# Interface mutations in a minibinder against the toxin RelE

The site on RelE, a bacterial addiction module toxin, posed a problem of mixed chemistry. Its largely helical surface placed hydrophobic side chains beside acidic, basic and neutral polar ones, so a binder had to cover greasy patches without stranding their charged neighbours.

Target sequence: MKLEFIYYSTRVERVILGLPKDLLTDFFAVQKMMIENGPNLGLPYTRAMGDGLFEIRLEAKDNIARVFYCTFKKSNIVILHSFIKKTRTTPDRELQLAKKRLKEVKQNG

Starting 80-residue minibinder: MKEEEDDEAELINQIITLIAVAKYFLKNEPDISGELRKEFEEIIKEFKTMKKDDIPEMEKVADKLFELLIKMQKANRERQ

This is the structural model for those sequences.
């Protein structure tokens, strides 16, 4: 079965592919592992956030990022939102944006 | 001053990671164009012939791999 990555929008794609190179390398590595092993790798690479929302955890020596995603129609990973983590906790705004986009993906499916 | 003890080793590990990812996509994505496959092979030849202590050349190889993987991502999106 072929696991495919789909970006919520071209802007989300641009944000991901414009990450600092160390984080982008980590993203590509996690992407490969997800395609090989399934979308739910578990810690330290991914985490379930509840209600069908998941996060990819990107970590490099100078930066931390989070990439929110969901699964759709069995084999699709939809990348919903990404941000570089500036604080110890995820700002609620980032989480709420990902949840809003998750709802839109499920409705417009 | 230094967060890591060996920035050279980190760059090499980055390149090896990017190569492994590119190999995987080329093997498992039948829609990737022959041009992208040739580009990858040229990058591999460059990597195999370069001196591993040549940091500027290693950075160029890493940049080419990033560009290649970004092209693979964009091509997949445009087909979807």
């Amino acid at each position: 079965m072929k696991l495919e990555f789909i970006y919520y929008s071209t802007r989300v794609e641009r944000v991901i592919l414009g990450l600092p190179k160390d984080l982008l390398t980590d993203f590509f590595a996690v992407q490969k592992m997800m395609i090989e092993n399934g979308p739910n790798l578990g810690l330290p690479y991914t985490r379930a956030m509840g209600d069908g929302l998941f996060e990819i955890r990107l970590e490099a020596k100078d930066n931390i990022a989070r990439v929110f995603y969901c699964t759709f129609k069995k084999s699709n990973i939809v990348i919903l939102h990404s941000f570089i983590k500036k604080t110890r906790t995820t700002p609620d705004r980032e989480l709420q944006l990902a949840k809003k986009r998750l709802k839109e993906v499920k409705q417009n499916g | 001053m230094k967060e890591e003890e060996d920035d050279e080793a980190e760059l090499i590990n980055q390149i090896i990671t990017l190569i492994a990812v590119a190999k995987y996509f080329l093997k498992n994505e039948p829609d990737i164009s022959g041009e992208l496959r040739k580009e990858f092979e040229e990058i591999i030849k460059e990597f195999k012939t370069m001196k591993k202590d040549d940091i500027p050349e290693m950075e160029k190889v890493a940049d080419k791999l990033f560009e290649l993987l970004i092209k693979m991502q964009k091509a997949n999106r445009e087909r979807q």

The starting design faced the target mainly through helices 1 and 3. Each candidate carried mutations in the binder and was compared with the reference, the best design up to that point. All structures and changes in binding described here were computed, and none was measured.

## T17W and Q73Y

In the starting binder, Thr17 of helix 1 rested on target Thr25, while Gln73 of helix 3 hydrogen-bonded to target Tyr7 and Gln31 and lay against Phe28. The candidate with T17W and Q73Y was predicted to bind far worse and was set aside. No reliable pose emerged. The larger rings may have crowded the interface, but neither could be singled out.

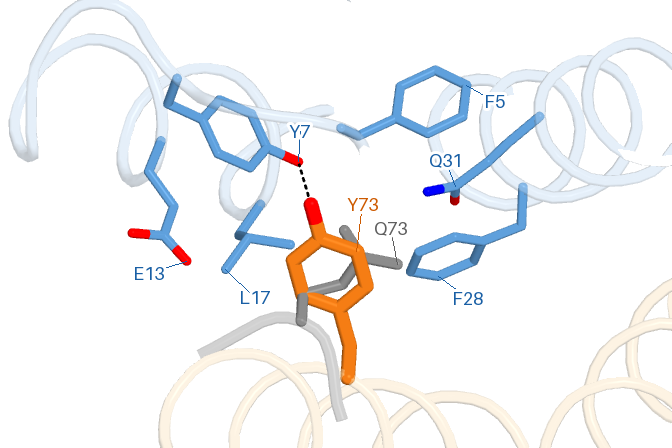
Q73Y near target Tyr7, Phe28 and Gln31, with the old side chain in gray, the new one in orange and target residues in blue. These views use one predicted model apiece and draw its polar contacts as dashes; the description keeps to bonds found in a majority of the models.

## A20G and E29D

Binder Ala20, in helix 1, grazed target Lys32, and loop residue Glu29 formed a salt bridge with target Lys2. A20G and E29D were expected to leave binding about unchanged, and the reference stood. Gly20 remained marginal, and the shorter Asp29 made no lasting contact, suggesting that the salt bridge contributed little.

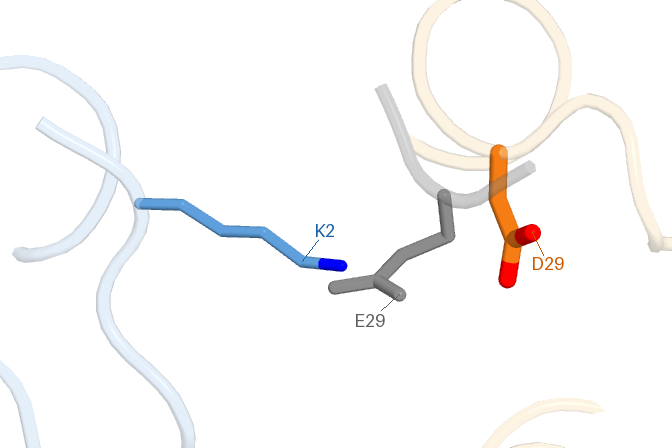
E29D beside target Lys2.

## E29D and Q73D

E29D again altered the partner of target Lys2, while Q73D replaced the amide bonded to target Tyr7 and Gln31. The pair made predicted binding weaker and was not kept. Both aspartates only brushed those partners. Because E29D had been tolerated earlier, Q73D was the likelier cause, perhaps lacking both the reach and the hydrogen-bond donor of glutamine.

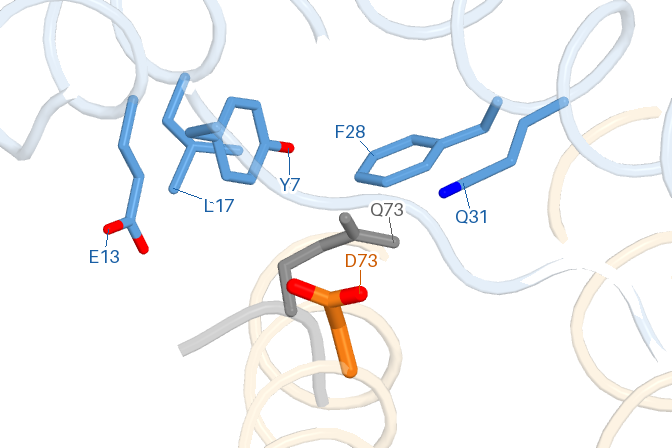
Q73D with target Tyr7, Phe28 and Gln31.

## L18F and F66W

Binder Leu18 in helix 1 touched target Thr25, and Phe66 in helix 3 covered target Lys21, Leu24 and Thr25. With the binder modified through L18F and F66W, computed affinity fell sharply, and both were dropped. The complex could not be modelled with confidence. Enlarging both neighbours of target Thr25 may have exceeded the available room.

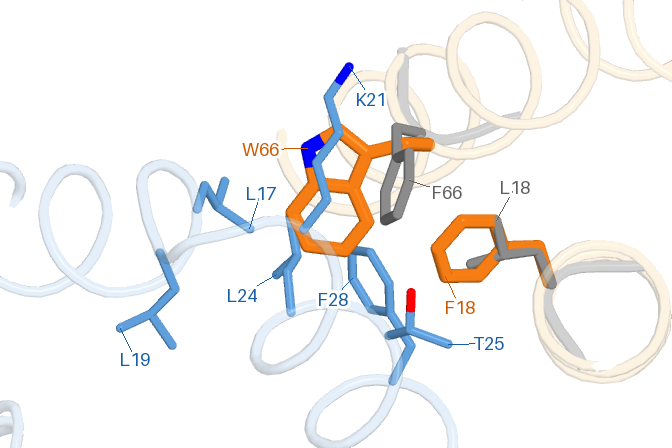
F66W and L18F laid onto the earlier design's pose, with target Lys21, Leu24, Thr25 and Phe28.

## A62L and K74R

In helix 3, Ala62 had no stable target contact and Lys74 scarcely reached target Glu13. Following A62L and K74R, predicted affinity increased, and this candidate became the reference. Leu62 lay against target Lys21, plausibly along its aliphatic stem, and Arg74 formed a salt bridge with target Glu13. Either could have helped. Elsewhere, binder Leu18 gained target Phe28, while several contacts lapsed, including the salt bridge from binder Glu10 to target Lys61.

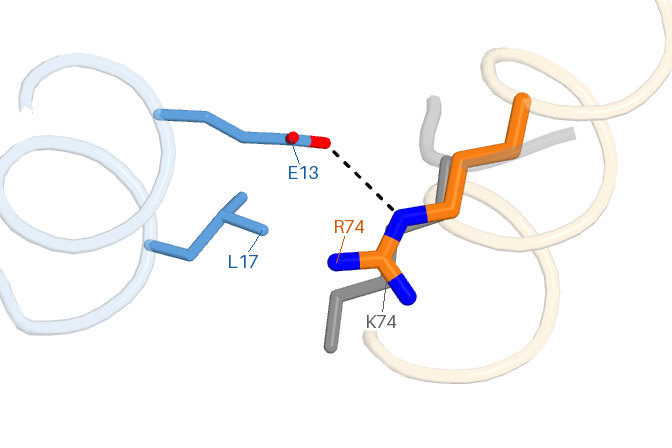
K74R near target Glu13 and Leu17.

## F66Q and Q80N

Binder Phe66 now contacted target Lys21, Leu24 and Phe28, and the terminal Gln80 leaned on target Glu4. The F66Q and Q80N candidate was predicted to bind much worse and was discarded. Gln66 hydrogen-bonded to target Thr25 and the Lys21 backbone but no longer covered Leu24 or Phe28. Asn80 bonded to target Glu4, and binder Arg74 lost its salt bridge. The new polar contacts apparently did not repay these losses.

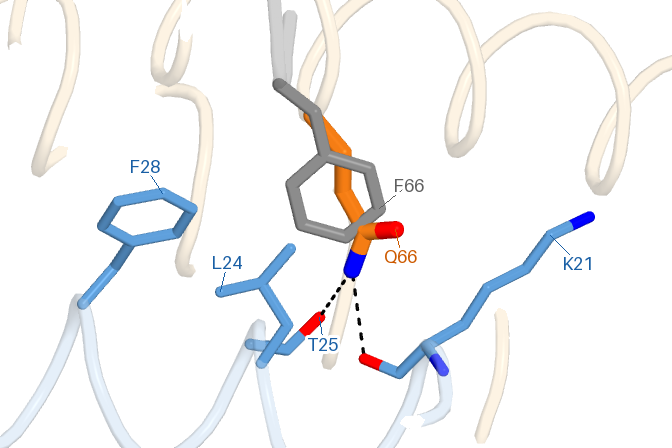
F66Q among target Lys21, Leu24, Thr25 and Phe28.

## A20Y and R77H

Binder Ala20 lay just within reach of target Lys32, and Arg77 in helix 3 was paired with target Glu13. The calculation indicated that A20Y and R77H would weaken binding, so neither was retained. Tyr20 met target Lys32, Ile35 and Glu36, while His77 contacted target Tyr7, Thr10 and Glu13 without a salt bridge. The binder shifted, and its Gln14 and Thr17 lost their hold on target Thr25. The displacement or the missing charge pair may have outweighed the added packing.

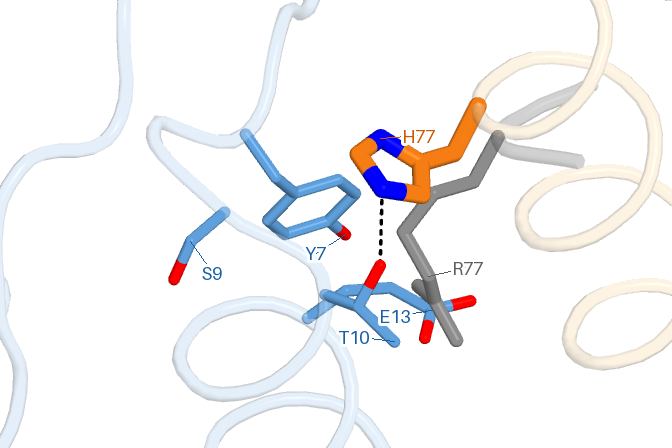
R77H with target Tyr7, Thr10 and Glu13, the old binder being laid onto the new pose.

## Y24F and R74L

Binder Tyr24 in helix 1 rested on target Lys32, Ile35 and Glu36, and Arg74 held its salt bridge to target Glu13. Y24F and R74L made modelled binding stronger, and both joined Leu62 in the new reference. Phe24 kept the same partners, so the hydroxyl seemed dispensable. Leu74 exchanged the salt bridge for hydrophobic contact with target Leu17, and binder Gln14 gained a hydrogen bond to the target Lys21 backbone. Better nonpolar packing was a plausible explanation, although the two mutations were not separated.

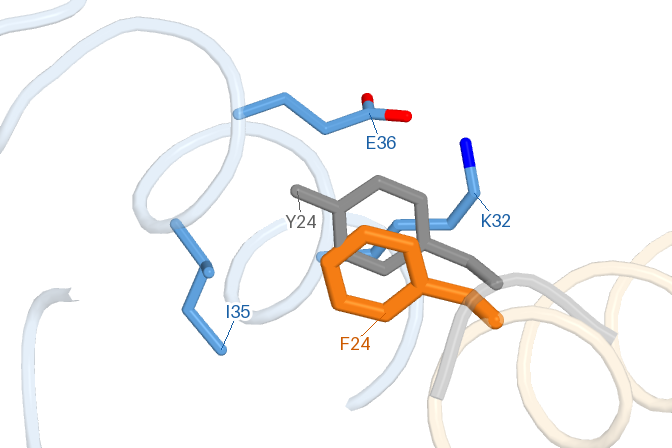
Y24F against target Lys32, Ile35 and Glu36.

## D63G and R77I

Asp63 and Arg77 of helix 3 formed salt bridges with target Lys21 and Glu13, respectively. When D63G and R77I were introduced, predicted affinity dropped steeply, and the reference was unchanged. Gly63 had no persistent contact, and Ile77 offered only packing against target Tyr7 and Glu13. Losing both charge pairs probably mattered, and glycine may also have destabilized the helix.

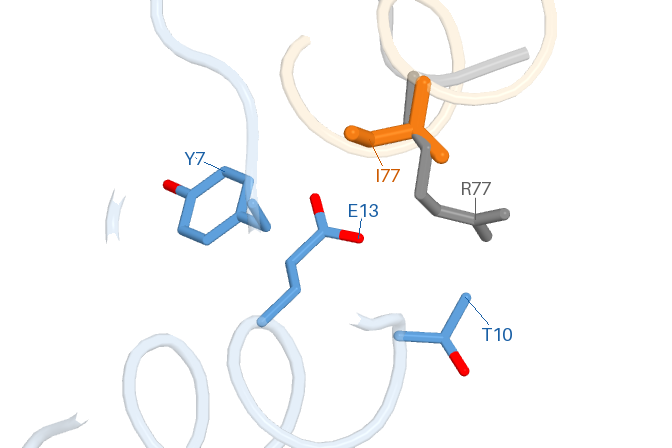
R77I near target Tyr7, Thr10 and Glu13.

## L69V and Q80N

Binder Leu69 in helix 3 sat against target Phe28, and Gln80 hydrogen-bonded to the backbone of target Phe5. Relative to the reference, computed affinity decreased after L69V and Q80N, which were not adopted. Val69 still touched target Phe28, but Asn80 held no partner. Both side chains were shorter, so looser packing or the lost hydrogen bond could have been responsible.

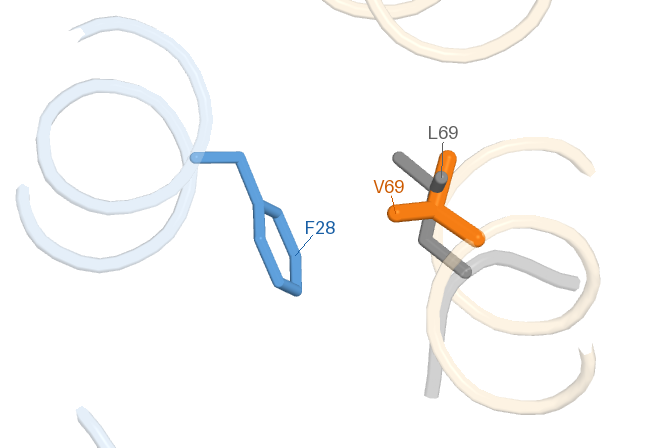
L69V beside target Phe28.

## D63E and Q73N

Binder Asp63 was paired with target Lys21, while Gln73 lay on target Leu17 and Phe28 and bonded to Gln31. The candidate bearing D63E and Q73N was modelled as a far weaker binder and was rejected. Glu63 preserved the salt bridge, whereas Asn73 only skimmed its surroundings, and binder Gln14 lost its backbone hydrogen bond. As with aspartate, insufficient reach at position 73 seemed the likelier fault.

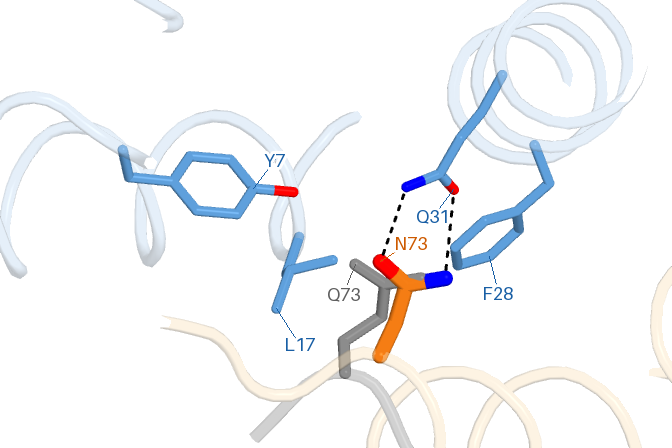
Q73N with target Tyr7, Leu17, Phe28 and Gln31.

## Q14Y and F66W

Gln14 of helix 1 hydrogen-bonded to target Thr25 and the Lys21 backbone, and binder Phe66 covered target Lys21, Leu24 and Thr25. Q14Y and F66W were expected to weaken binding greatly and went no further. Tyr14 lay on target Asp22 and Thr25 without either hydrogen bond. Trp66 bonded to those same two groups, evidently without compensating. Tryptophan had now appeared in two heavily penalized candidates, though never alone.

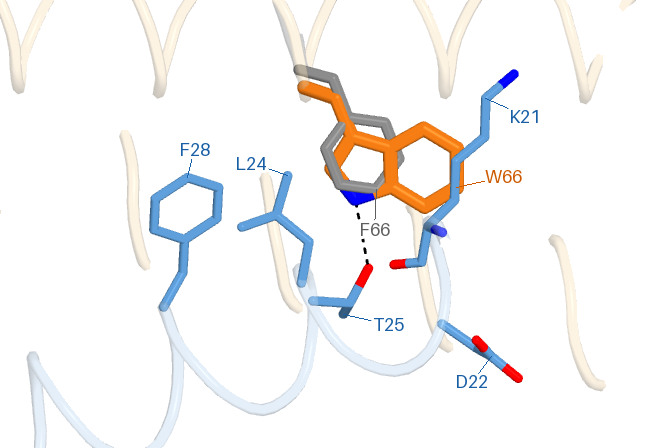
F66W among target Lys21, Leu24, Thr25 and Phe28.

## L74F

L74F enlarged the helix 3 residue that rested on target Leu17. This single mutation made predicted binding weaker, and leucine stayed. Phe74 lost that contact and merely grazed target Glu13. Hydrophobicity alone thus appeared insufficient, with the rigid ring probably unable to settle where leucine had.

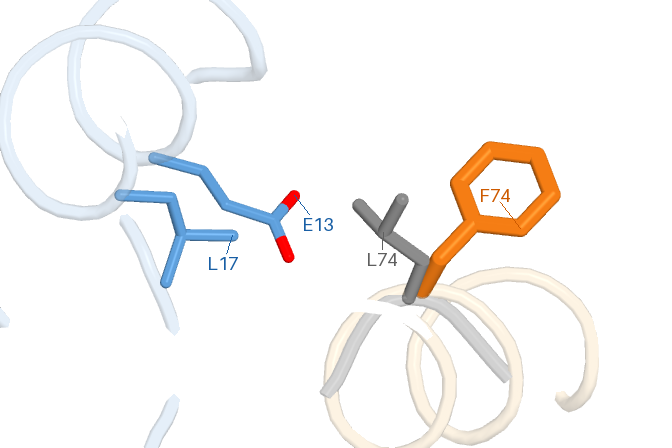
L74F near target Glu13 and Leu17.

## E29Y

In the current reference, Glu29 of the binder loop no longer held any consistent target contact. With E29Y, computed affinity rose, and the candidate became the reference. Tyr29 lay against target Lys2 and hydrogen-bonded to the backbone of target Leu3. A ring with a terminal hydroxyl apparently suited this edge of the site better than either acidic residue, since it could both pack and reach the main chain.

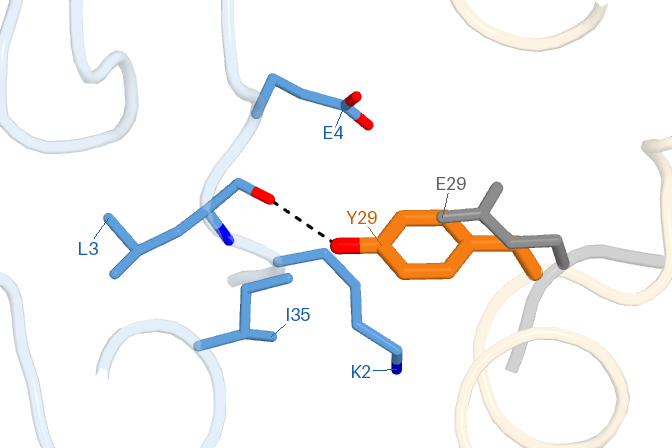
E29Y with target Lys2, Leu3, Glu4 and Ile35.

## F66Q

F66Q alone replaced the binder ring covering target Lys21, Leu24 and Thr25. Predicted affinity decreased against the reference, and Phe66 was retained. Gln66 again bonded to target Thr25 and the Lys21 backbone, while binder Gln14 lost its own bond to that backbone. Binder Ile70 took up contact with target Leu24. The new hydrogen bonds seemingly competed with an existing one and did not make up for the ring's nonpolar surface.

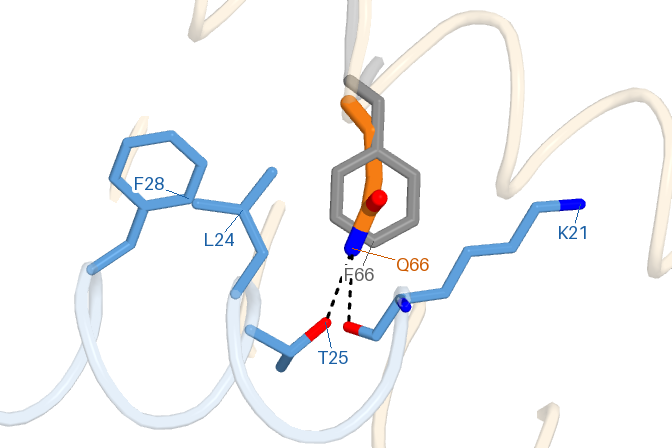
F66Q beside target Lys21, Leu24, Thr25 and Phe28.

## Q73Y and Q80F

Binder Gln73 contacted target Leu17, Phe28 and Gln31, and Gln80 hydrogen-bonded to target Glu4 and the Phe5 backbone. The Q73Y and Q80F candidate was predicted to bind far worse and was not carried forward. Tyr73 packed extensively and bonded to target Tyr7 and Gln31, so its own contacts did not explain the result. Phe80 found no stable partner, and binder Arg77 lost its packing on target Glu13, either of which may have contributed.

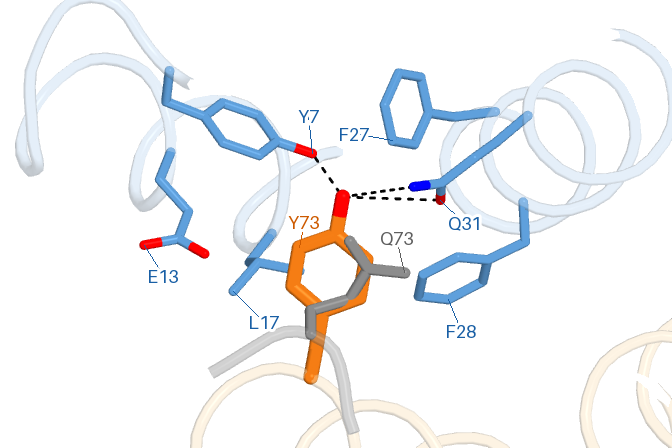
Q73Y among target Tyr7, Leu17, Phe28 and Gln31.

## F66Q and N76I

In helix 3, Phe66 lay over target Lys21, Leu24 and Thr25, and Asn76 hydrogen-bonded to target Glu4. F66Q and N76I were calculated to weaken binding severely, leaving the reference in place. Gln66 repeated its hydrogen bonds, Ile76 made no lasting contact, and binder Gln14 and Gln80 lost their bonds to the target backbone. The penalty exceeded that of F66Q alone, suggesting that the polar contacts around target Glu4 mattered.

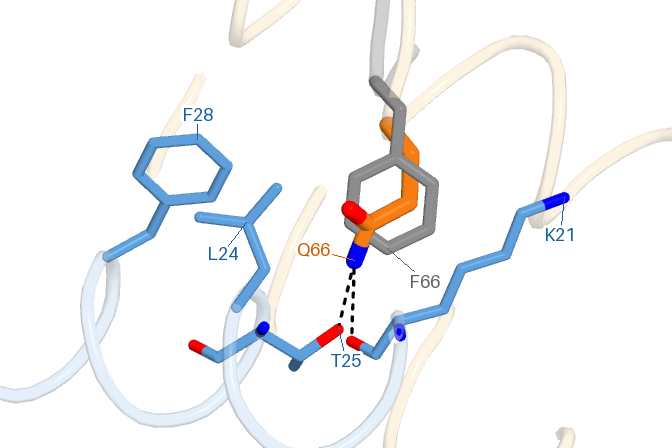
F66Q with target Lys21, Leu24, Thr25 and Phe28.

## What the predictions favored

The best design carried Y24F, E29Y, A62L and K74L, the last reached by way of arginine. It had a confidently modelled interface and was predicted to bind far better than the starting design.

Final sequence: MKEEEDDEAELINQIITLIAVAKFFLKNYPDISGELRKEFEEIIKEFKTMKKDDIPEMEKVLDKLFELLIKMQLANRERQ

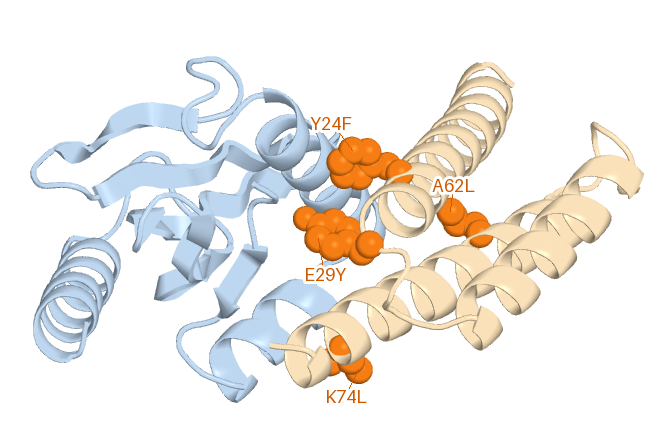
The final complex, with the target in pale blue, the binder in pale orange and side chains that differ from the start as orange spheres.

The predictions favored a closely fitted hydrophobic centre. Binder Phe66 covered target Lys21, Leu24 and Thr25, while Leu18, Val21 and Leu69 met target Phe28, and Phe24 and Phe25 met target Ile35. Leucine was preferred to phenylalanine at binder position 74, near target Leu17, and tyrosine suited position 29, beside target Lys2 and Leu3. Leu62 was retained, but its contact did not persist and its contribution remained uncertain.

Around this centre, the favored designs kept polar groups with the right charge and reach: an acid at binder position 63 for target Lys21, Arg77 for target Glu13, Gln14 for target Thr25, Gln73 for target Gln31, and Asn76 and Gln80 for target Glu4. Most of these preferences were inferred from paired mutations. The changes to avoid, on these predictions, were a polar replacement for Phe66, shorter side chains at position 73, bulkier rings around target Thr25, and nonpolar residues in place of the binder's partners for target Glu4 and Glu13 at positions 76, 77 and 80.